An antibody facing a helical surface strewn with charged, aromatic and aliphatic side chains has a mixed chemical problem to solve: it must cover the nonpolar patches without leaving polar groups buried and unpaired. The target here was an AraC-like DNA-binding protein from Roseimicrobium, possibly a single domain of it, and the binder was an antibody Fv. All structures and binding effects described below were inferred by computation, not observed in experiments.

Target sequence: MSNRHPSQIPPAQRVAELIESSLENPPSLRALAQEVNMTPFQLSRLFRRYHGETIPGYIRRLRMARAASMLIKSNMMIGQISHAVGYQSLGAFVRGFTREIGKTPSVYRRETRANREKSGVLGLVAAWMHELCFPVMDVMKLCC

Starting design: VH: EVQLVESGGGLVQPGGSLRLSCAASGFNFLIYWMHWVRQAPGKGLEWVAAINAFNGNTYYADSVKGRFTISADTSKNTAYLQMNSLRAEDTAVYYCSRYSASTGLAVWGQGTLVTVSS VL: DIQMTQSPSSLSASVGDRVTITCRASQLTYGYFAWYQQKPGKAPKLLIYSATSLQSGVPSRFSGSRSGTDFTLTISSLQPEDFATYYCQQLDDGRLTFGQGTKVEIK

Modelled complex:
């Protein structure tokens, strides 16, 4: 399946793109492995080897990064952001974000915006919009 | 705009220490692996170290393992390279770069020169 | 550890020439392979990623190909701005490895 175009997209990159395109509800490990004609064990080993992290860890990292970007770029309610990145409950999102980022989502939004206004970071906002065009960073060039 | 700015280079004696900084702007530090790559005068590129700031995982080239430590401070969007027990062969321009498996090292800083000499 | 053997170490060429640079990996890889261009005093610039994919903003005269452990960068018609040093790079098991470089000089 993925090997129909082996010279263009490595298997681990294809899996990363699939995760990125459905970050709020990513395919299961079994489904991802089937997409690239591998066993779940083979894919897990390959992904760690070439991405340096586990597939669940990759998903969690991207969800928090996307949430952080949405907090800065938009005025969406915290609950809307939590749902957009795949959390079923606001409480679980807030605890997870706080654990991983070190601040609550509301504190993060407020403090980061204050710093951006003081430093005149218009170019930074544009660059973060580029990151947001990418629901996952591996296909970012398609958005921009 | 996406930018990486290295700092902290300079002249240091053999056996000395130096800490390099790579300040990132325009992107979320959690999305990428951050890398240090060095280039001795007139020589090729040599990969040095990598870090994922989100999970803390690190990798080192054998030539620097045990002497150099890569770290990151996500609150400052900055990666660091602590260089100890410096040798003459560590003399190089040190670049930081961000890595994505799908795009490689697409964004580079300007580099900072480290000179290790008596 | 995967080693990269890049050849040639240097070459001389004229504007309009077709230029081919080769890297051989010591072991089979899954295509996490890239080509970079570097001009004196500048940081490297990504040209090709994933062995064959052209980076945004890079002219179409650049192309990458792969046959087993052999990776090739081709410049179909050399331009004045292409005189530079070129590096291949591979990722495996969290480590990056660069080839030794190929200096492309004006004849």
């Amino acid at each position: 399946m993925s090997n129909r175009h082996p010279s263009q997209i490595p298997p681990a990159q294809r899996v990363a793109e699939l995760i990125e395109s459905s970050l709020e509800n990513p395919p299961s490990l079994r489904a991802l492995a089937q997409e690239v004609n591998m066993t779940p064990f083979q894919l897990s080993r390959l992904f760690r080897r070439y991405h340096g992290e586990t597939i669940p860890g990759y998903i969690r990292r991207l969800r928090m990064a996307r949430a952080a970007s949405m907090l800065i770029k938009s005025n969406m309610m915290i609950g809307q952001i939590s749902h957009a990145v795949g959390y079923q409950s606001l409480g679980a999102f807030v605890r997870g974000f706080t654990r991983e980022i070190g601040k609550t989502p509301s504190v993060y939004r407020r403090e980061t915006r204050a710093n951006r206004e003081k430093s005149g970071v218009l170019g930074l906002v544009a660059a973060w919009m580029h990151e947001l065009c990418f629901p996952v960073m591996d296909v970012m060039k398609l958005c921009c | 705009e996406v930018q990486l700015v290295e700092s902290g280079g300079g002249l240091v004696q053999p056996g000395g220490s130096l800490r390099l900084s790579c300040a990132a702007s325009g992107f979320n530090f959690l999305i990428y692996w951050m890398h240090w790559v060095r280039q001795a005068p007139g020589k090729g590129l040599e990969w040095v170290a990598a870090i994922n700031a989100f999970n803390g995982n690190t990798y080192y080239a054998d030539s620097v393992k045990g002497r150099f430590t890569i770290s990151a401070d996500t609150s400052k969007n900055t990666a660091y390279l602590q260089m100890n027990s410096l040798r003459a062969e560590d003399t190089a321009v040190y670049y930081c770069s961000r890595y994505s498996a799908s795009t490689g090292l697409a964004v580079w800083g300007q580099g900072t020169l480290v000179t290790v000499s008596s | 550890d995967i080693q990269m053997t890049q050849s040639p170490s240097s070459l001389s060429a004229s504007v309009g020439d077709r230029v081919t640079i080769t890297c051989r990996a010591s072991q089979l890889t899954y295509g996490y392979f890239a080509w970079y261009q570097q001009k004196p005093g500048k940081a490297p610039k990504l040209l090709i990623y994933s062995a064959t994919s052209l980076q945004s903003g890079v002219p179409s005269r650049f192309s990458g190909s792969r046959s087993g452990t052999d990776f090739t960068l081709t410049i179909s018609s050399l331009q004045p701005e292409d005189f530079a040093t070129y590096y291949c790079q591979q990722l495996d098991d969290g480590r990056l490895t660069f080839g030794q470089g190929t200096k492309v000089e004006i004849k």

Residues are numbered sequentially along each chain, not by an antibody convention. In the starting model, the heavy chain lay against the target's Arg61, Met64, Ala65 and Ile101, while the light chain covered target Pro10 to Gln13 and Arg49 to His51. Each candidate was made from, and compared with, the best design so far.

The first candidate swapped heavy-chain Asn55 to His, light-chain Tyr32 to Thr and light-chain Asp93 to Trp, and was expected to bind far less tightly. Light-chain Tyr32 had nestled among target Pro10, Ala12, Gln13, Tyr50 and His51, and light-chain Asp93 had made a backbone hydrogen bond to target Arg49. The variant could not be placed reliably, so no single swap could be blamed.

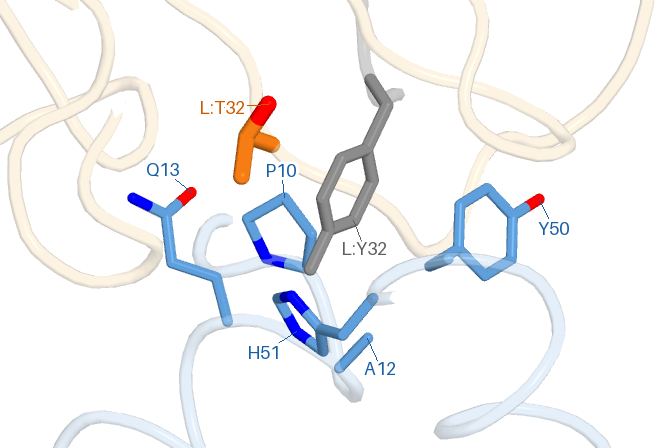
Light-chain Tyr32 to Thr near target Gln13, Tyr50 and His51, with the old side chain gray, the new one orange and target residues blue. Here and below, any dashes link polar atoms that lie close in one sampled model; the text counts only contacts that most of the models share.

For heavy-chain Phe54 to Lys with light-chain Gly94 to Asp, the prediction was a large loss of binding. The phenyl ring had rested on target Arg60, Arg61, Met64 and Glu100. No dependable complex emerged, but a positive charge beside those arginines would plausibly be a poor substitute for a flat, nonpolar ring.

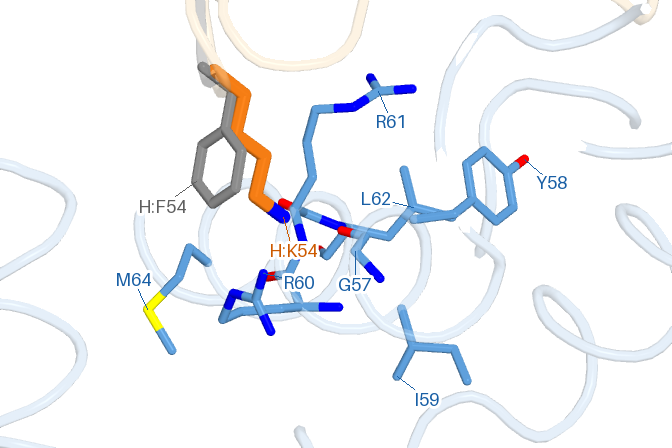
Heavy-chain Phe54 to Lys, laid onto the earlier pose, near target Arg60, Arg61 and Met64.

Light-chain Tyr32 to Pro and Ser50 to Ala presumably made a stronger binder. Both swaps gave up side-chain hydrogen bonding, with the proline now resting on target Gln13 and Tyr50 and the alanine on Gln13. The binder shifted: the light-chain Phe33 backbone bonded to target Gln13, heavy-chain Ser102 bonded to target Glu20, and heavy-chain Ala101 reached target Tyr58. That new seating may have outweighed lost bonds to target Tyr50 and His51. Both swaps were carried forward.

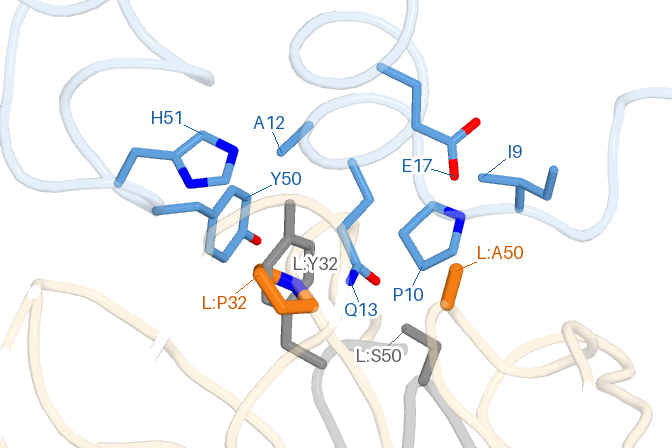
Light-chain Tyr32 to Pro and Ser50 to Ala near target Gln13, Tyr50 and His51.

Heavy-chain Tyr32 to Val with Ser100 to Glu fell far below the best design so far in predicted binding. The valine, like the tyrosine, only grazed target Arg61. The serine had been near target Glu20, whereas the glutamate found no lasting partner, perhaps through charge repulsion. Light-chain contacts with target Gln8, Pro10 and Gln13 also disappeared.

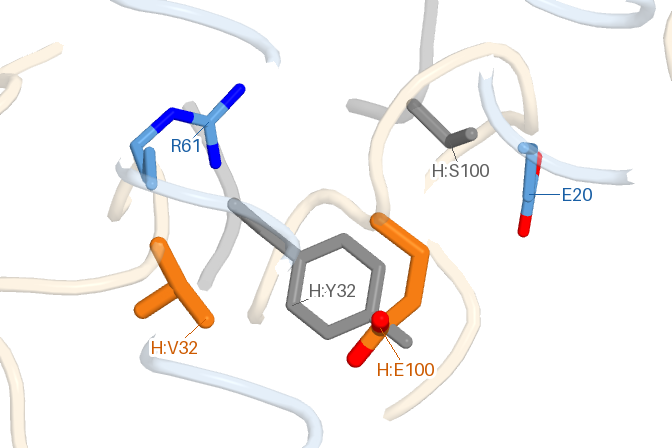
Heavy-chain Tyr32 to Val and Ser100 to Glu with target Glu20 and Arg61.

According to the prediction, heavy-chain Trp33 to Ala with light-chain Tyr30 to Asp and Ala50 to Ser bound much worse. The alanine lost the tryptophan's contact with target Gly52. The aspartate stayed against target Pro11 and Leu46, nonpolar company for a charge, and let go of Ala12 and Tyr50. The serine hydrogen-bonded to target Gln13 and Glu17 in a shifted pose, apparently too little compensation.

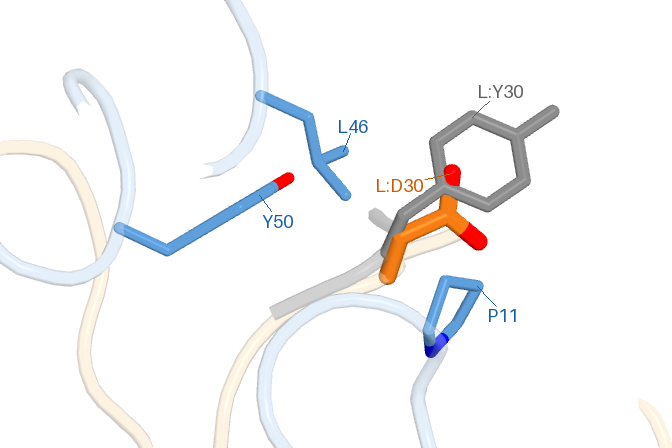
Light-chain Tyr30 to Asp near target Pro11, Leu46 and Tyr50.

With light-chain Leu91 to Tyr and Asp93 to Asn, the binder was expected to bind less tightly. The asparagine kept the backbone bond to target Arg49. The new tyrosine pressed on target Tyr50 and His51, where leucine had only brushed Tyr50, but light-chain Tyr30 lost its hold on that same target tyrosine. One contact may simply have displaced another.

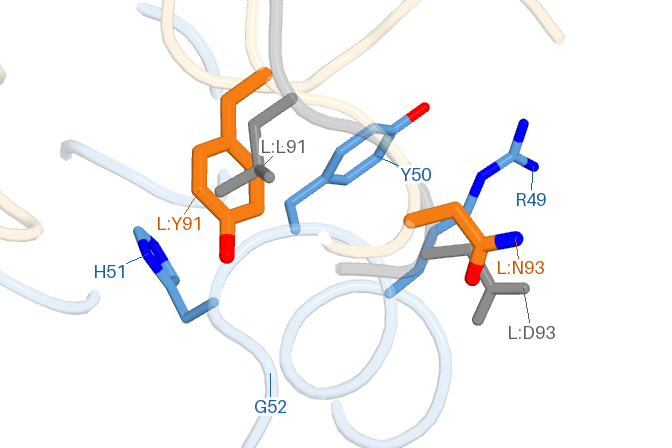
Light-chain Leu91 to Tyr and Asp93 to Asn near target Arg49, Tyr50 and His51.

For heavy-chain Trp33 to Tyr with light-chain Thr29 to Leu, the computed result was a loss of binding. The tyrosine traded packing on target Gly52 for a hydrogen bond to the target His51 backbone, and the leucine made no stable contact. Light-chain Tyr30 again lost its backbone bond to target Tyr50, although the contacts did not show which change mattered.

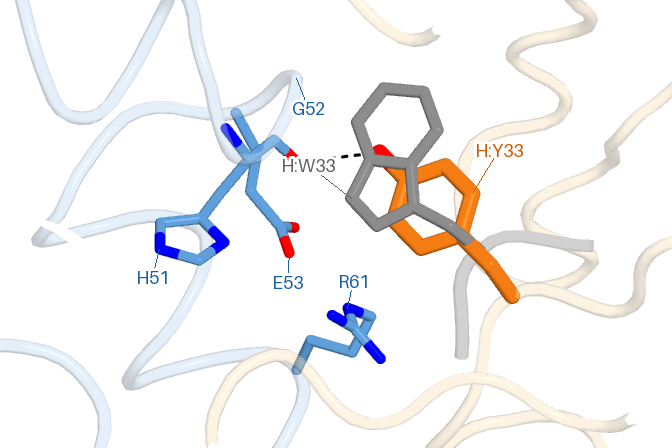
Heavy-chain Trp33 to Tyr near target His51, Gly52 and Glu53.

Heavy-chain Ile31 to Gln, together with light-chain Tyr30 to Gln and Leu91 to Trp, was predicted to make a superior binder. The heavy-chain glutamine preserved contacts with target Arg61 and Ala65. The light-chain glutamine still lay on target Pro11, Leu46 and Tyr50, though without the earlier backbone bonds, and the tryptophan only skimmed Tyr50. The gain may have arisen nearby, where heavy-chain Ser102 met target Ala16 and light-chain Asp92 regained its hydrogen bond to target Tyr50. All three swaps were kept.

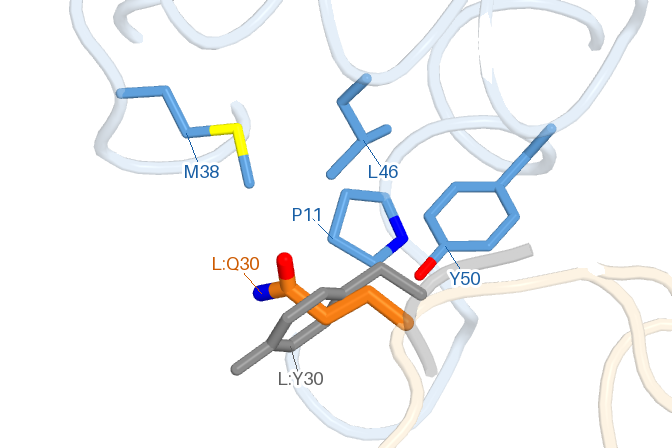
Light-chain Tyr30 to Gln near target Pro11, Met38, Leu46 and Tyr50.

Heavy-chain Leu30 to Val with Phe54 to Leu ranked far beneath the best design so far in modelled binding. The valine lost the backbone bond to target Arg61. The new leucine reached target Arg61 and Glu100 but no longer Arg60 or Met64. Both replacements remained hydrophobic, which suggested that size and shape mattered here as well.

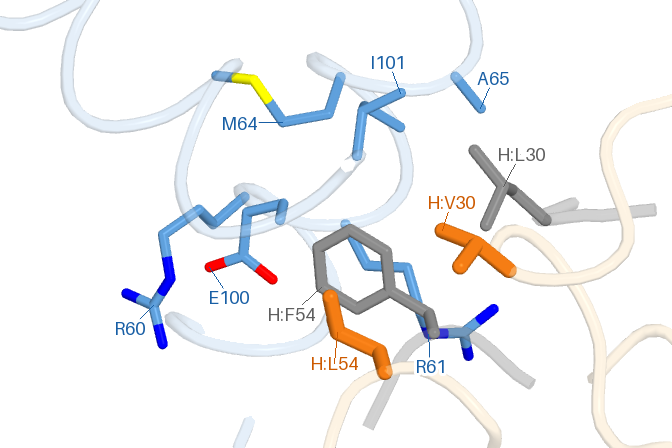
Heavy-chain Phe54 to Leu and Leu30 to Val near target Arg61, Met64, Glu100 and Ile101.

The candidate with heavy-chain Ser102 to Arg and light-chain Leu54 to Glu and Asp92 to Leu was predicted to bind about as well as the best design so far. The arginine turned a hydrogen bond with target Glu20 into a salt bridge, while the new leucine surrendered a salt bridge with target Arg49 and a hydrogen bond to target Tyr50, keeping only packing. The glutamate stayed peripheral. Gains and losses may have cancelled, and the swaps were not retained.

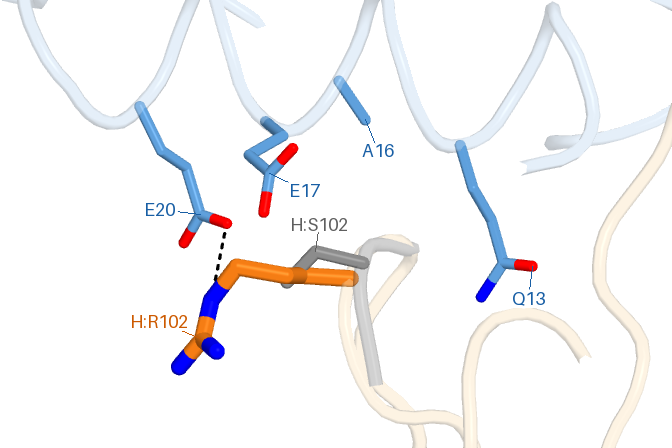
Heavy-chain Ser102 to Arg near target Gln13, Ala16, Glu17 and Glu20.

With heavy-chain Phe54 to Asp and Ala101 to Thr, plus light-chain Ala51 to Leu, much weaker binding was expected. No trustworthy placement was found. The swaps removed the ring from the patch around target Met64 and added a branched side chain where heavy-chain Ala101 had fitted against target His51 and Tyr58. Either could have been costly.

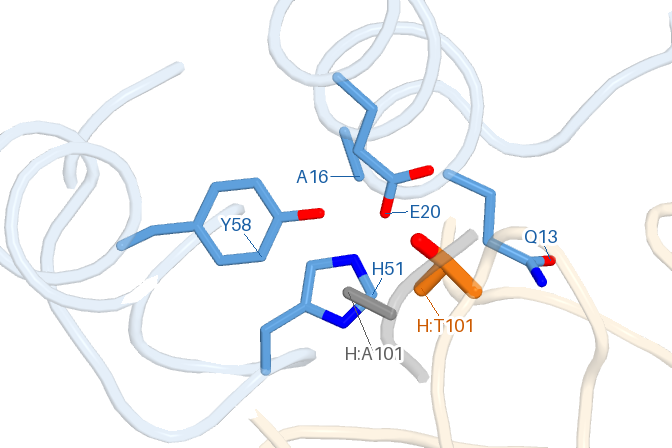
Heavy-chain Ala101 to Thr, laid onto the earlier pose, near target His51 and Tyr58.

For heavy-chain Phe54 to Gln with Ser102 to Ala, the prediction was a steep drop in binding, and the binder's position was again unresolved. Glutamine lacks the broad face that had covered target Arg61 and Met64, and alanine lacks the hydroxyl that had bonded to target Glu20, so separate anchors were probably weakened at once.

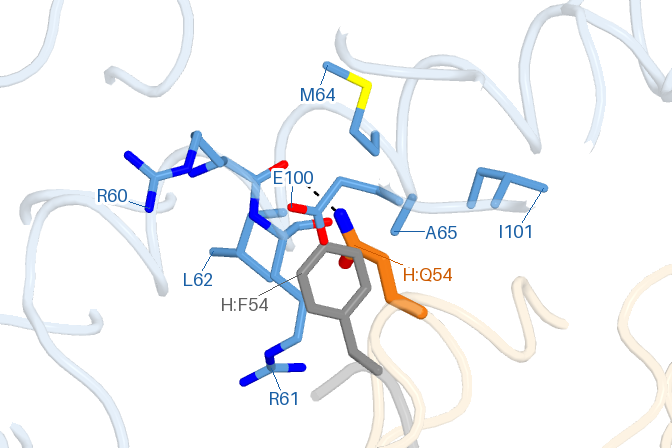
Heavy-chain Phe54 to Gln near target Arg60, Arg61, Met64 and Glu100.

Heavy-chain Tyr59 to Pro with light-chain Gln30 to Leu presumably made a far inferior binder. The tyrosine had scarcely met target Gly52, while the glutamine had lain on target Pro11, Leu46 and Tyr50. Without a credible model of the complex, the cause stayed open. Leucine seems reasonable for that patch, whereas proline, which lacks a backbone NH, may have disturbed the antibody's own strand.

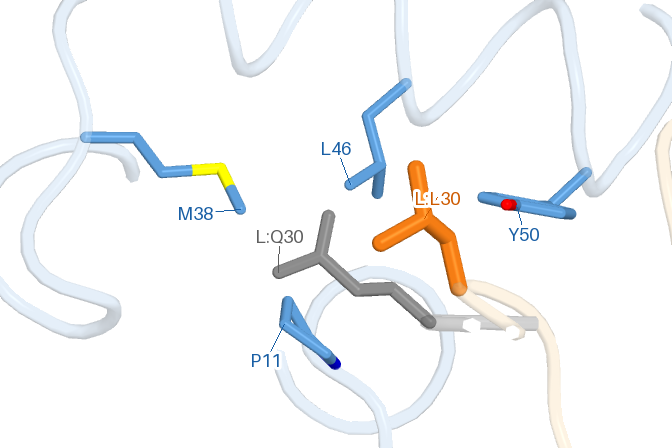
Light-chain Gln30 to Leu, laid onto the earlier pose, near target Pro11, Leu46 and Tyr50.

Heavy-chain Asn52 to Thr with light-chain Ala51 to Ser and Ser53 to Phe trailed the best design so far by a wide margin in predicted binding. The threonine lost asparagine's hydrogen bond to target Glu53, the new serine had no steady partner, and the phenylalanine merely brushed target Gln8. The binder moved, gaining contact with target Ile101 and Asn115 but pulling heavy-chain Ala101 and Ser102 off target Tyr58, Gln13 and Ala16, seemingly a poor exchange.

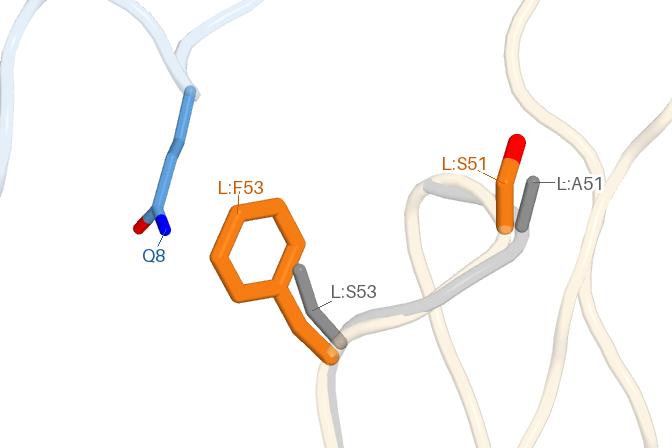
Light-chain Ser53 to Phe and Ala51 to Ser near target Gln8, with the old binder laid onto the new pose.

According to the prediction, heavy-chain Phe54 to His and Ala101 to Leu with light-chain Asp93 to Gln bound far worse. Histidine hydrogen-bonded to target Glu100 but left Arg60 and Met64. The leucine reached target Gln13, Ala16 and Phe47 while leaving Tyr58, and the glutamine kept its contacts with target Arg49. Heavy-chain Ser102 lost target Ala16, and light-chain Asp92 lost its bond to target Tyr50. The smaller, more polar ring may have covered its patch too poorly.

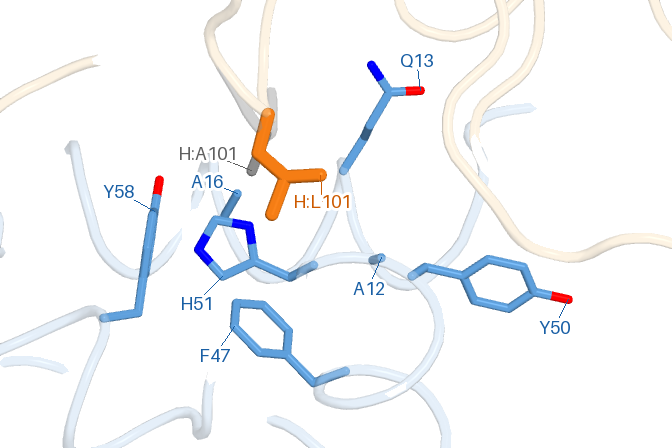
Heavy-chain Ala101 to Leu near target Gln13, Ala16, Phe47, His51 and Tyr58.

With heavy-chain Leu30 to Phe and Asn55 to Tyr, plus light-chain Asp93 to Asn, the binder was expected to bind more tightly. The phenylalanine kept the backbone bond to target Arg61 and spread over target Ala65, Ala68 and Ile101. The tyrosine, replacing a residue that hardly reached the target, lay on its Gly57 and Arg61 and hydrogen-bonded to Arg60 and the Gly57 backbone. The light-chain asparagine held the backbone bond to target Arg49, although light-chain Asp92 lost its bond to target Tyr50. The new rings offered the likeliest explanation, but neither was tested alone. All three swaps were kept.

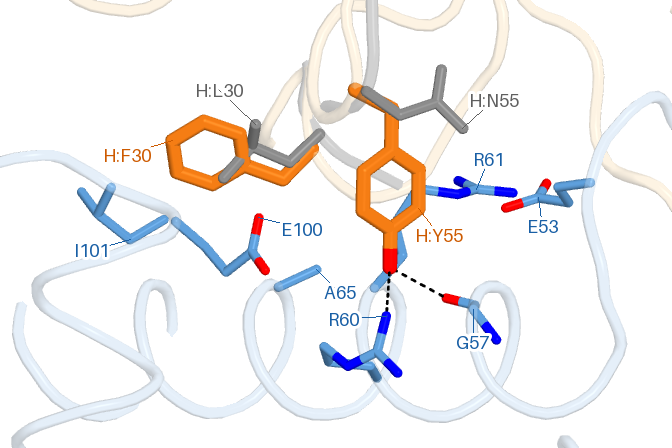
Heavy-chain Leu30 to Phe and Asn55 to Tyr near target Gly57, Arg60, Arg61, Ala65 and Ile101.

This candidate was the best overall, with a confidently modelled interface and far better predicted binding than the start. It carried heavy-chain Phe30, Gln31 and Tyr55 and light-chain Gln30, Pro32, Ala50, Trp91 and Asn93.

Final design: VH: EVQLVESGGGLVQPGGSLRLSCAASGFNFFQYWMHWVRQAPGKGLEWVAAINAFYGNTYYADSVKGRFTISADTSKNTAYLQMNSLRAEDTAVYYCSRYSASTGLAVWGQGTLVTVSS VL: DIQMTQSPSSLSASVGDRVTITCRASQLTQGPFAWYQQKPGKAPKLLIYAATSLQSGVPSRFSGSRSGTDFTLTISSLQPEDFATYYCQQWDNGRLTFGQGTKVEIK

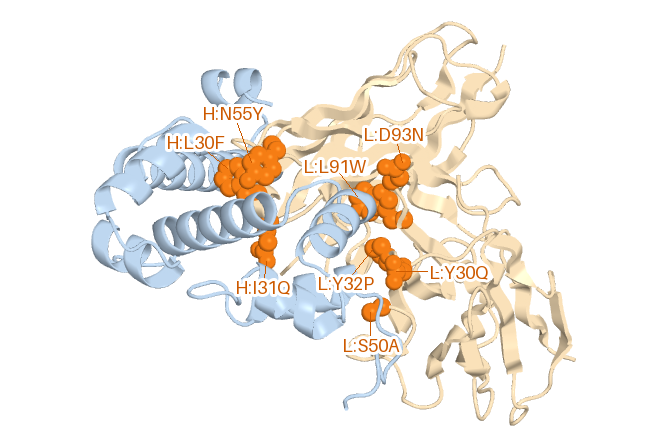
The final complex, with the target pale blue, the binder pale orange and side chains that differ from the start as orange spheres.

The predictions favored aromatic cover on the target surface from Gly57 to Ala68 and at Ile101, supplied by heavy-chain Phe30, Phe54 and Tyr55. Every candidate replacing heavy-chain Phe54 fared far worse, though always alongside other swaps. In the middle of the site, they favored heavy-chain Trp33 over target Gly52, a small heavy-chain Ala101 against target His51 and Tyr58, and a hydrogen-bond donor at heavy-chain position 102 for target Glu20.

On the light chain, the preferred design placed compact Pro32 and Ala50 against target Gln13, a neutral Gln30 on target Leu46 and Tyr50, and Asp92 opposite target Arg49, with position 93 bonding through its backbone. The predictions argued against acids near target Glu20 or Leu46, proline at heavy-chain position 59, and trading broad nonpolar packing for an isolated hydrogen bond.